Antibody Fv mutants against a Gemmatimonadota MoaD/ThiS family protein

The starting design is an antibody Fv that sits against an arginine-rich, largely helical patch of a MoaD/ThiS family protein from Gemmatimonadota. All structures and outcomes here are computed, and none has been checked by experiment. Residues are numbered sequentially along each chain, not by an antibody scheme.

Target sequence: MTTPVRVFVNERPLEVPAGATARDAVRAADRGLERRLDDGSAYLTDGRGIRLAPETPLTAGSILRVVVTARQRIEGVDAHS

Starting design: VH: EVKLLESGGGLVQPGGSLKLSCAASGFTFKDYEMNWVRQAPGKGLEWIGEIATNPFIINYTPSLKDKFIISRDNAKNTLYLQMIKVRSEDTALYYCVRVLQPDGQLSSWGQGTLVTVSA VL: QAVVTQESALTTSPGETVTLTCRSSTGAVTDDHSPNWVQEKPDHLFTGLIGGTSKRVPGVPARFSGSLIGDKAALTITGAQTEDEAIYFCALEYKTYDVFGGGTKLTVL

Predicted structure:
């Protein structure tokens, strides 16, 4: 039994289970943002702008930024970041 | 072939609780997001919530958050819906739905299990 | 709070093309709403048709297509068949949850 941890996704506070990944937190905050991580039209950073892998385990107070690329979405084609 | 079979419906008094099950077969259950959806008599569909492949990532329709608990047991290929302090407006057919990624298709549905809340 | 609106009923004939629409009370429908289309036949037989605006569920006939038209999501049936008589629901995604429309009863005469 573990205490949930408080994290932030694009400044939105939320609680996630202990051991959750950055992807899990993004999914919990916005399904569309998770999809953008998968198709390459967005990427993750920490609060300082340093890139994070979606599988990064989270700790209490983790800050995540989902940065959407400036490209128009094109079905079936990954966007450049 | 994909099969989803809901069970556990029946007559329940207002204020009672009830736990619904959905038995899944024909696919690798743990690899798929699952939804619960309901349909009140003579009405349209209402989305209740989802549970991700990580079974601790769960979202609900905001107005229903405190009324339901979604869970899954991947070892038993079973999805659950716990109903809390039911009210007459919770009378409905309850459907288990398999979701296909990445496009979120609500692909396969069970036949539903009827919950009737009657004083 | 968002309301998703569909035509209550539409009538078509075999071989005709018919388009059902899906509107959001919050504004224009976009790919971020991930429009979904579901068919209901008697008795409460639900089948997914389309998700992600335009992506057919495997096995769904090619006459069913999804798109965005103006500010709405649309389901187009090109060459309607008598077995297409059904109720069609759309669902729109609002970040963490879906909202279904009221459904469109399609009659094929």
């Amino acid at each position: 039994m573990t205490t949930p941890v408080r994290v932030f996704v694009n400044e939105r506070p939320l609680e996630v289970p202990a051991g959750a990944t950055a992807r899990d937190a993004v999914r919990a905050a916005d399904r569309g943002l998770e999809r953008r991580l998968d198709d390459g039209s967005a990427y993750l950073t920490d609060g300082r702008g340093i890139r994070l892998a979606p599988e990064t385990p989270l700790t209490a107070g983790s800050i995540l930024r989902v940065v959407v690329t400036a490209r128009q979405r094109i079905e079936g084609v990954d966007a450049h970041s | 072939e994909v099969k989803l079979l809901e069970s556990g419906g029946g007559l329940v008094q207002p204020g009672g609780s009830l736990k619904l099950s959905c038995a899944a077969s024909g696919f690798t259950f743990k690899d798929y997001e699952m939804n619960w959806v309901r349909q009140a008599p003579g009405k349209g569909l209402e989305w209740i919530g989802e549970i991700a492949t990580n079974p601790f990532i769960i979202n609900y329709t905001p107005s229903l958050k405190d009324k339901f608990i979604i869970s899954r047991d991947n070892a038993k290929n079973t999805l659950y819906l716990q109903m809390i302090k039911v009210r007459s407006e919770d009378t409905a057919l309850y459907y288990c739905v398999r979701v296909l990624q990445p496009d979120g298709q609500l692909s396969s549905w069970g036949q539903g299990t009827l919950v009737t809340v009657s004083a | 709070q968002a309301v998703v609106t569909q035509e209550s009923a539409l009538t078509t004939s075999p071989g005709e093309t018919v388009t059902l629409t899906c509107r959001s009370s919050t504004g224009a429908v976009t790919d971020d709403h991930s429009p979904n289309w579901v068919q209901e036949k008697p008795d409460h037989l639900f089948t997914g048709l389309i998700g992600g605006t335009s992506k057919r569920v495997p096995g769904v006939p090619a006459r069913f297509s999804g798109s965005l038209i103006g500010d709405k999501a649309a389901l187009t049936i090109t060459g309607a068949q008598t077995e297409d008589e059904a109720i069609y629901f759309c669902a729109l995604e609002y970040k963490t949850y879906d909202v279904f429309g009221g459904g469109t009863k399609l009659t094929v005469l």

Heavy-chain Glu33 forms a salt bridge with target Arg27, and Glu50 with target Arg27 and Arg31. In the same chain, Asn54, Phe56 and Ile57 of CDR-H2 cover a patch made up of target Pro17, Asp24, Arg27 and Ala28. Light-chain CDR-L3 runs along target Ala29 to Arg35, with Glu93 pairing with Arg35 and Asp98 with Arg31, while Asp32 in CDR-L1 reaches target Arg36. Each mutant is built on the best design so far, called the current lead, and compared with it.

The first mutant has lysine in place of heavy-chain Ile58, which makes no steady target contact, and aspartate in place of light-chain Glu93. Besides pairing with target Arg35, the glutamate lies against Arg31 and hydrogen-bonds to the Gly32 backbone. The mutant is predicted to bind better and becomes the current lead. Asp93 bridges target Arg31 and Arg35, and light-chain Asp32 and Lys95 gain backbone hydrogen bonds to Arg35 and Arg31 respectively. Lys58 stays clear of the target. The shorter acid may fit better between the arginines, though the mutations are not tested apart.

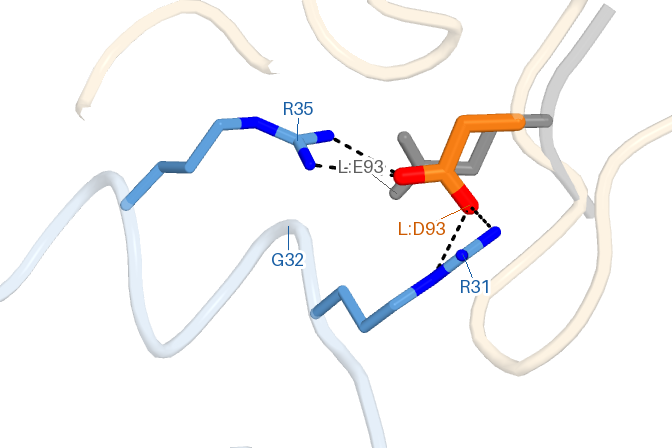
Aspartate (orange) in place of light-chain Glu93 (gray), with target Arg31, Gly32 and Arg35 (blue). The close-ups each come from a single predicted structure, whose polar contacts are dashed; the text follows the consensus of the predictions, so the two can differ.

Next comes isoleucine in place of light-chain Tyr97, whose backbone hydrogen-bonds to target Arg31. The calculation disfavors it, and tyrosine stays. The hydrogen bond survives, so the contacts do not explain the result. The aromatic ring may help support CDR-L3.

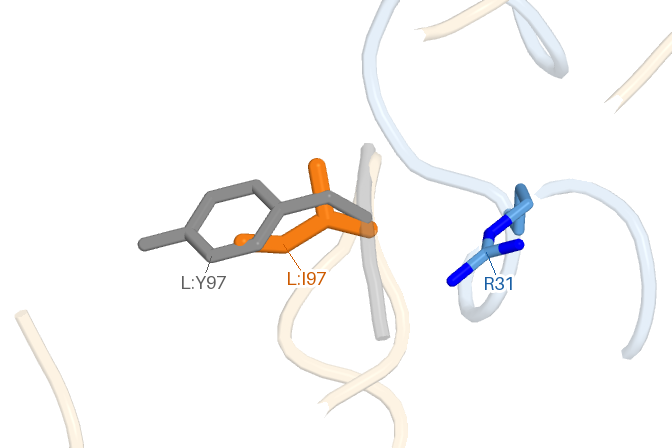
Isoleucine in place of light-chain Tyr97, with target Arg31.

Alanine in place of heavy-chain Asn54 is combined with asparagine in place of light-chain Ser34. Asn54 touches and hydrogen-bonds to target Asp24, while Ser34 only grazes target Arg35. The pair is computed to be favorable, and both mutations enter the current lead. Asn34 rests against Arg35. Ala54 makes no steady contact, but heavy-chain Pro55 now settles on target Pro17, Ala20 and Asp24 as Phe56 leaves Pro17. A smaller residue at 54 may let the loop reseat, although either mutation could account for the gain.

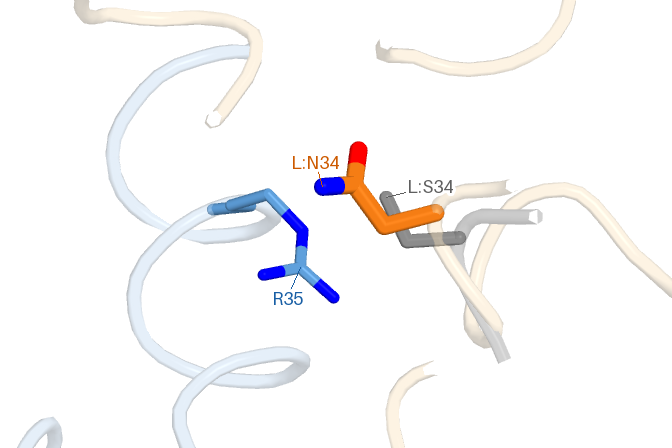
Asparagine in place of light-chain Ser34, with target Arg35.

Another mutant carries glutamine in place of heavy-chain Asn59 and alanine in place of light-chain Tyr94. Asn59 brushes target Arg27, Ala28 and Arg31, and Tyr94 brushes Arg31. It is expected to be a weaker binder and is set aside. Gln59 hydrogen-bonds to the Ala28 backbone, but Ala94 has no steady contact, and packing is lost between heavy-chain Glu50 and Arg31 and from heavy-chain Ala52 and Ile57 to Arg27. Removing the tyrosine ring may cost more than the new bond returns.

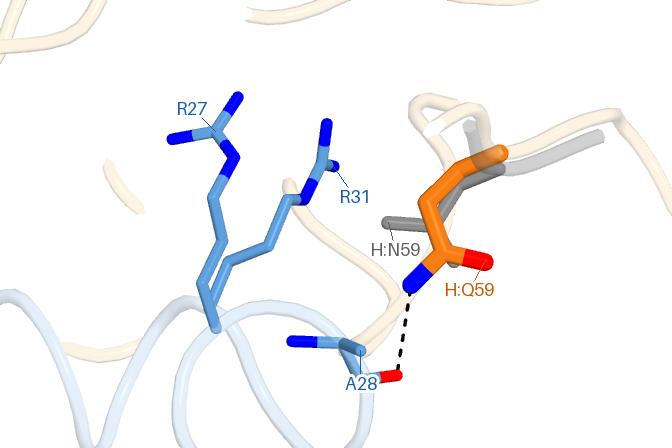
Glutamine in place of heavy-chain Asn59, with target Arg27, Ala28 and Arg31.

Aspartate in place of heavy-chain Glu50 comes with glutamate in place of light-chain Tyr94. Glu50 bridges target Arg27 and Arg31 and lies against the latter, which Tyr94 just reaches. These mutations are predicted to weaken binding, so neither is kept. Asp50 retains the salt bridges without the packing, Glu94 finds no steady partner, and heavy-chain Pro55 slips off target Pro17. Since the charge pairing persists, the missing tyrosine is again a suspect.

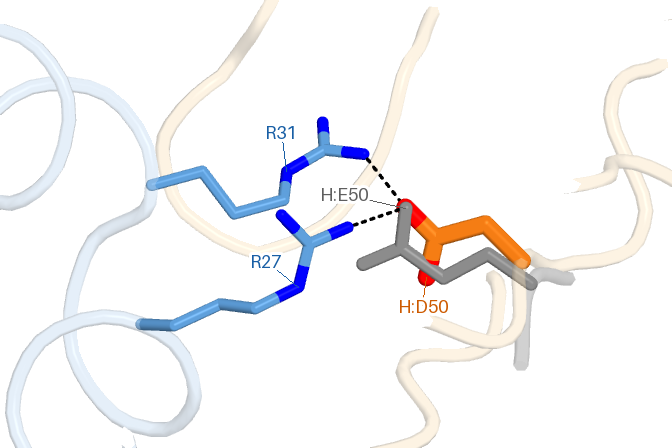
Aspartate in place of heavy-chain Glu50, with target Arg27 and Arg31.

Leucine in place of heavy-chain Asn59 is tested alone, where the asparagine skims target Arg27, Ala28 and Arg31. It is predicted to strengthen binding and joins the current lead. Leu59 packs against Ala28 and Arg31, and light-chain Asp93 also closes onto Arg31. Leucine probably suits the nonpolar surface formed by the alanine methyl and the arginine's carbon chain. Heavy-chain Glu50, Ala52 and Ile57 lose the same packing as in the Gln59 mutant, so that loss need not be costly.

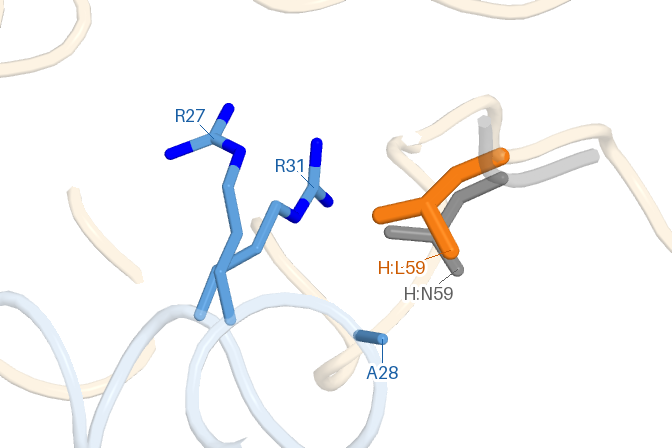
Leucine in place of heavy-chain Asn59, with target Arg27, Ala28 and Arg31.

Serine in place of heavy-chain Glu50 replaces an acid paired with target Arg27 and Arg31. Predicted binding is about the same, and the current lead keeps glutamate. Ser50 makes no steady contact, while heavy-chain Ala52 and Ile57 return to Arg27. The salt bridges appear dispensable, perhaps because the regained packing compensates and other acids still serve these arginines.

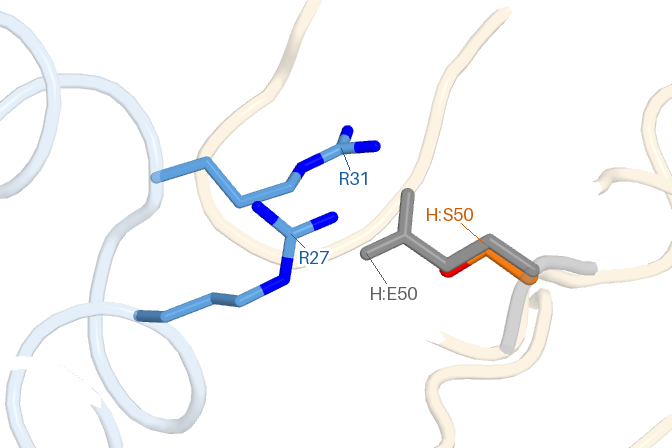
Serine in place of heavy-chain Glu50, with target Arg27 and Arg31.

The next mutation is tryptophan in place of light-chain Asp98, another salt-bridge partner of target Arg31. It is strongly disfavored by the calculation and is dropped. No reliable binding pose emerges, so new contacts cannot be described. The lost charge, the bulky ring or both may disrupt the site around Arg31.

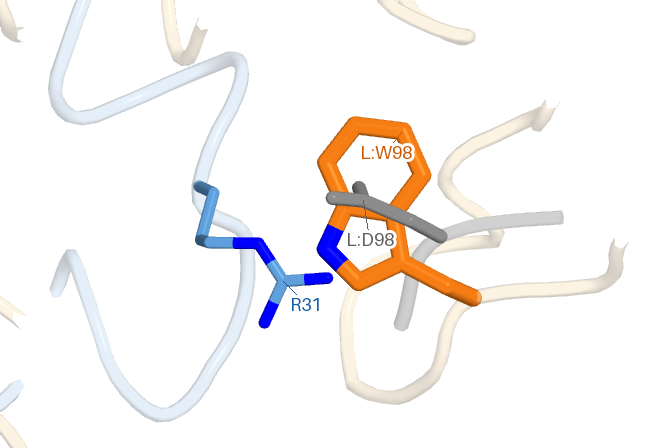
Tryptophan in place of light-chain Asp98, with target Arg31.

Leucine in place of heavy-chain Ile57 is paired with serine in place of light-chain Asp32. Ile57 rests on target Pro17, Asp24 and Ala28. Asp32 has a salt bridge to target Arg36 and a backbone hydrogen bond to Arg35. The mutant is predicted to bind much worse and is discarded. Its position on the target is uncertain. Altering a packing side chain and removing a charge may loosen both ends of the interface, but their shares are unknown.

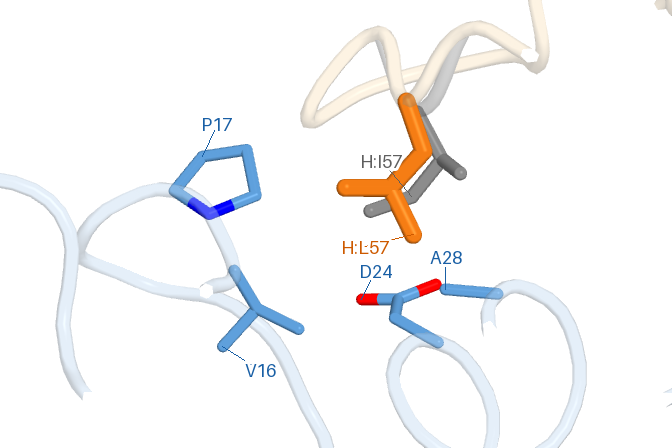
Leucine in place of heavy-chain Ile57, laid onto the earlier design's pose, with target Val16, Pro17, Asp24 and Ala28.

Within the light chain, proline in place of Asp93 accompanies isoleucine in place of Tyr97. Asp93 bridges target Arg31 and Arg35, and the Tyr97 backbone bonds to Arg31. The combination is computed to be highly unfavorable and goes no further. It yields no dependable pose. Ile97 alone cost less in an earlier lead, which suggests that proline adds damage by removing the acid and constraining the loop backbone.

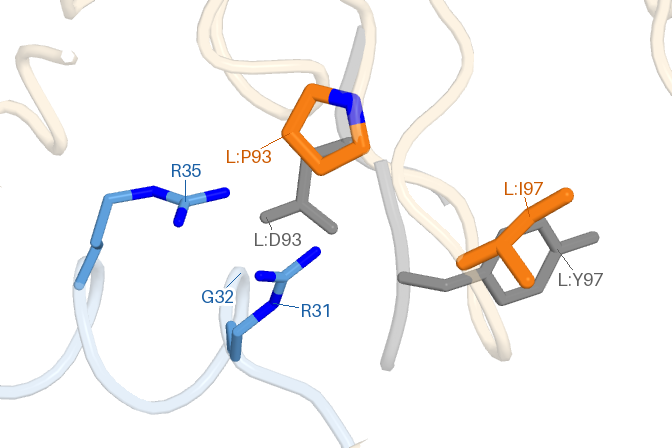
Proline in place of light-chain Asp93 and isoleucine in place of Tyr97, laid onto the earlier design's pose, with target Arg31, Gly32 and Arg35.

Asparagine in place of heavy-chain Ala52 comes with serine in place of light-chain Asn34. Ala52 is in faint contact with target Arg27, and Asn34 leans on target Arg35. The calculation shows no clear preference, so the current lead stands. Heavy-chain Asn52 and Ile57 pack against Arg27, while Ser34 hardly reaches Arg35. Heavy-chain Pro55 leaves target Pro17, and light-chain Asp93 loses its packing on Arg31. The gains and losses may cancel.

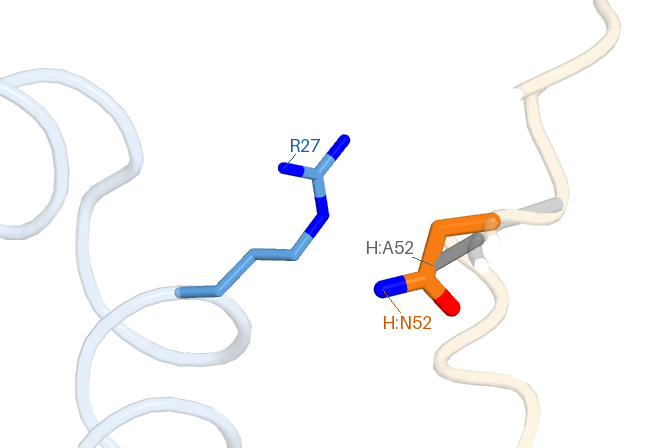
Asparagine in place of heavy-chain Ala52, with target Arg27.

Another light-chain mutant has aspartate in place of Asn34, which packs against target Arg35, and serine in place of Tyr94, which grazes target Arg31. It is expected to be a weaker binder and is not retained. Asp34 keeps the packing and adds a salt bridge to Arg35, and light-chain Asp32 gains one to target Arg71. Ser94 has no steady contact. The added charge pairs do not explain the decline, which may instead reflect a structural role for Tyr94.

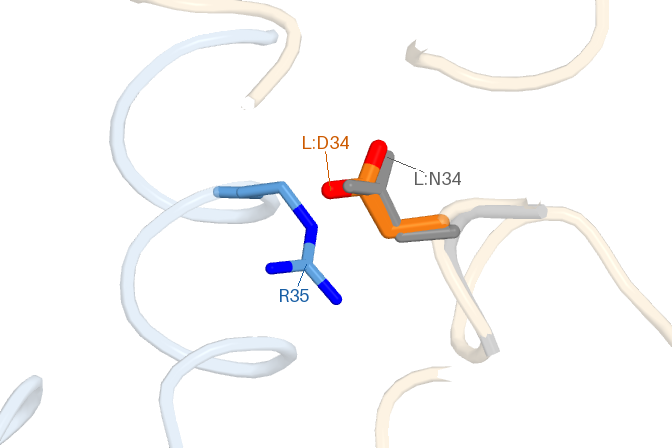
Aspartate in place of light-chain Asn34, with target Arg35.

Threonine in place of light-chain Asp93 changes only the residue that bridges target Arg31 and Arg35. This is predicted to weaken binding, and aspartate remains. Thr93 still lies against Arg31, but the salt bridges go, as do backbone hydrogen bonds from light-chain Lys95 and Tyr97 to that arginine. Heavy-chain Glu33 and Ala52 gain packing on target Arg27, apparently too little to compensate. The acid likely both pairs with the arginines and positions Arg31 against the loop.

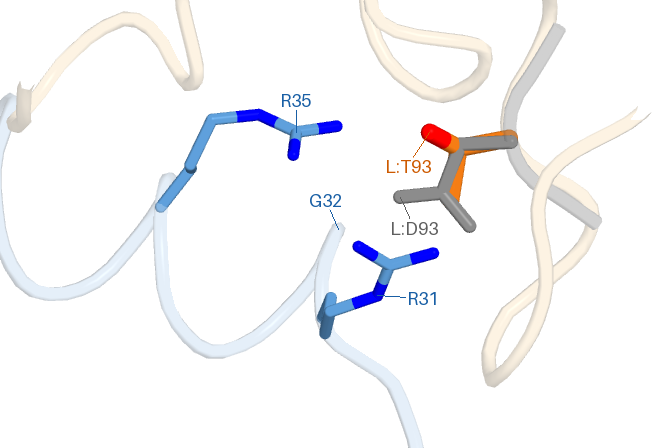
Threonine in place of light-chain Asp93, with target Arg31, Gly32 and Arg35.

Arginine in place of heavy-chain Pro55 is combined with serine in place of light-chain Asp98. The proline covers target Pro17, Ala20 and Asp24, and the aspartate pairs with target Arg31. The calculation strongly disfavors this mutant, and it is left behind. No trustworthy pose is found. Failure with both small and large residues at 98 is consistent with a need for the acid, though a long, charged arginine may also fit the proline's patch poorly.

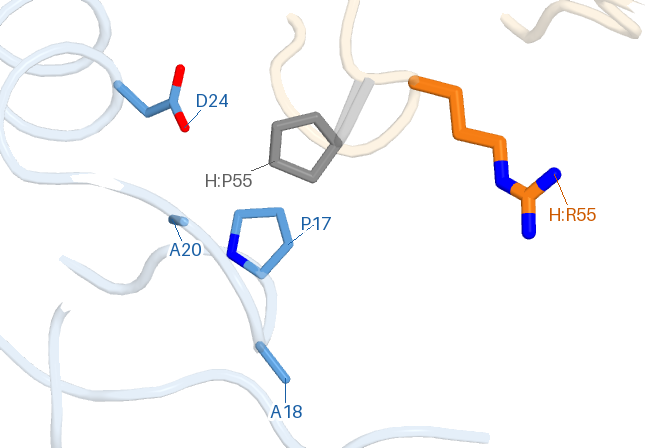
Arginine in place of heavy-chain Pro55, laid onto the earlier design's pose, with target Pro17, Ala18, Ala20 and Asp24.

Tyrosine in place of heavy-chain Pro102, in CDR-H3, comes with glutamine in place of light-chain Tyr94. The old residues lightly touch target Arg35 and Arg31 respectively. The mutant is predicted to bind worse, leaving the current lead unchanged. Tyr102 makes no steady contact and Gln94 still skims Arg31, so the contacts explain little. Every mutant lacking Tyr94 has fared worse, although each carries a second mutation.

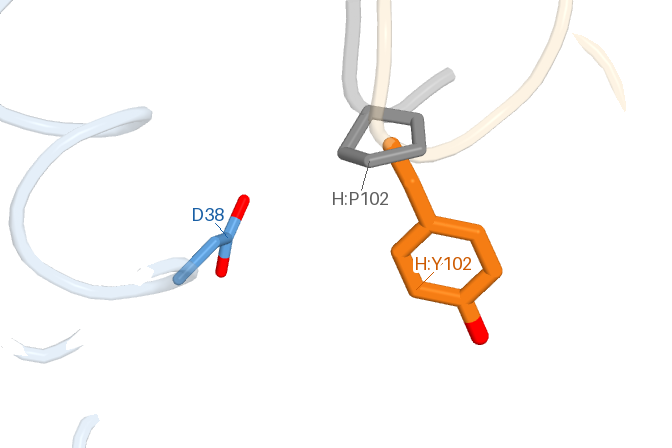
Tyrosine in place of heavy-chain Pro102, with target Asp38.

Lysine in place of heavy-chain Glu33 reverses the charge of a residue paired with target Arg27. Predicted binding changes little, and the mutation is not adopted. Lys33 packs against Arg27 despite their like charges, and heavy-chain Glu50 also loses its salt bridge to that arginine. Charge pairing at Arg27 seems to contribute little, or the new packing offsets its loss.

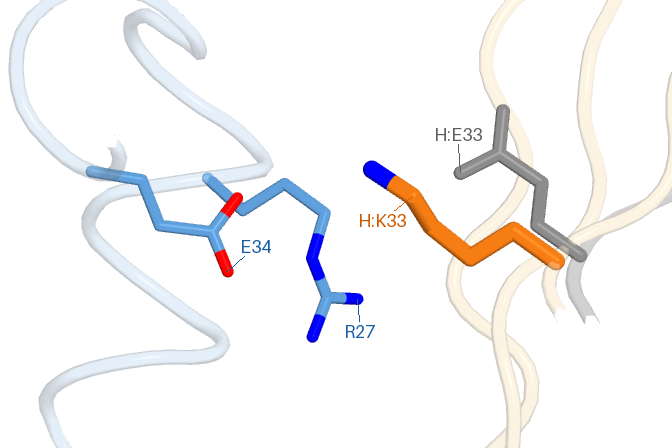
Lysine in place of heavy-chain Glu33, with target Arg27 and Glu34.

Methionine in place of heavy-chain Ile57 is paired with aspartate in place of light-chain Tyr97. Ile57 sits on target Pro17, Asp24 and Ala28, and Tyr97 bonds to target Arg31 through its backbone. The mutant is expected to be a far weaker binder and is not kept. Its placement is too uncertain to show contacts. Methionine may lack the branched shape the patch accommodates, and aspartate cannot stand in for an aromatic ring, but either change could be responsible.

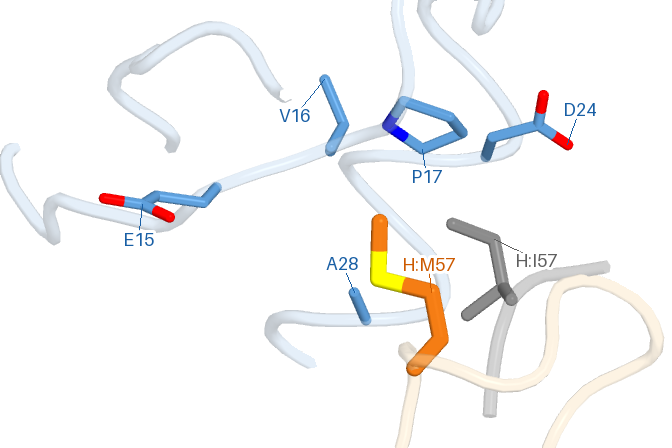
Methionine in place of heavy-chain Ile57, laid onto the earlier design's pose, with target Glu15, Val16, Pro17, Asp24 and Ala28.

The best design overall carries heavy-chain Ala54, Lys58 and Leu59 with light-chain Asn34 and Asp93. It has a confidently modelled interface and is predicted to bind much better than the starting design.

Final design: VH: EVKLLESGGGLVQPGGSLKLSCAASGFTFKDYEMNWVRQAPGKGLEWIGEIATAPFIKLYTPSLKDKFIISRDNAKNTLYLQMIKVRSEDTALYYCVRVLQPDGQLSSWGQGTLVTVSA VL: QAVVTQESALTTSPGETVTLTCRSSTGAVTDDHNPNWVQEKPDHLFTGLIGGTSKRVPGVPARFSGSLIGDKAALTITGAQTEDEAIYFCALDYKTYDVFGGGTKLTVL

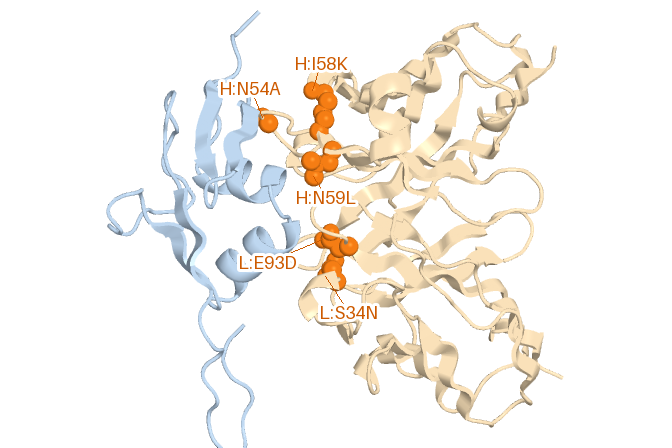
The final complex, with the target in pale blue, the binder in pale orange and side chains that differ from the start as orange spheres.

Against this target, the predictions favor a binder organized around target Arg31 and Arg35. They favor aspartate at light-chain 93 and 98, with the CDR-L3 backbone hydrogen-bonding to Arg31. Tyrosine is preferred at light-chain 97 and probably at 94, despite little direct side-chain contact. They also favor leucine at heavy-chain 59, against target Ala28 and Arg31. Heavy-chain Pro55 and Ile57 on the patch around target Pro17 and Asp24, and light-chain Asp32 at target Arg36, appear worth keeping, though the evidence comes only from double mutants.

The predictions argue against removing the CDR-L3 acids or tyrosines, or putting proline at light-chain 93. They give no support to simply accumulating salt bridges: heavy-chain Glu33 and Glu50 can each be replaced with little computed effect, and the mutants that add an acid near the target's arginines, all of which also lose a tyrosine, bring no predicted gain.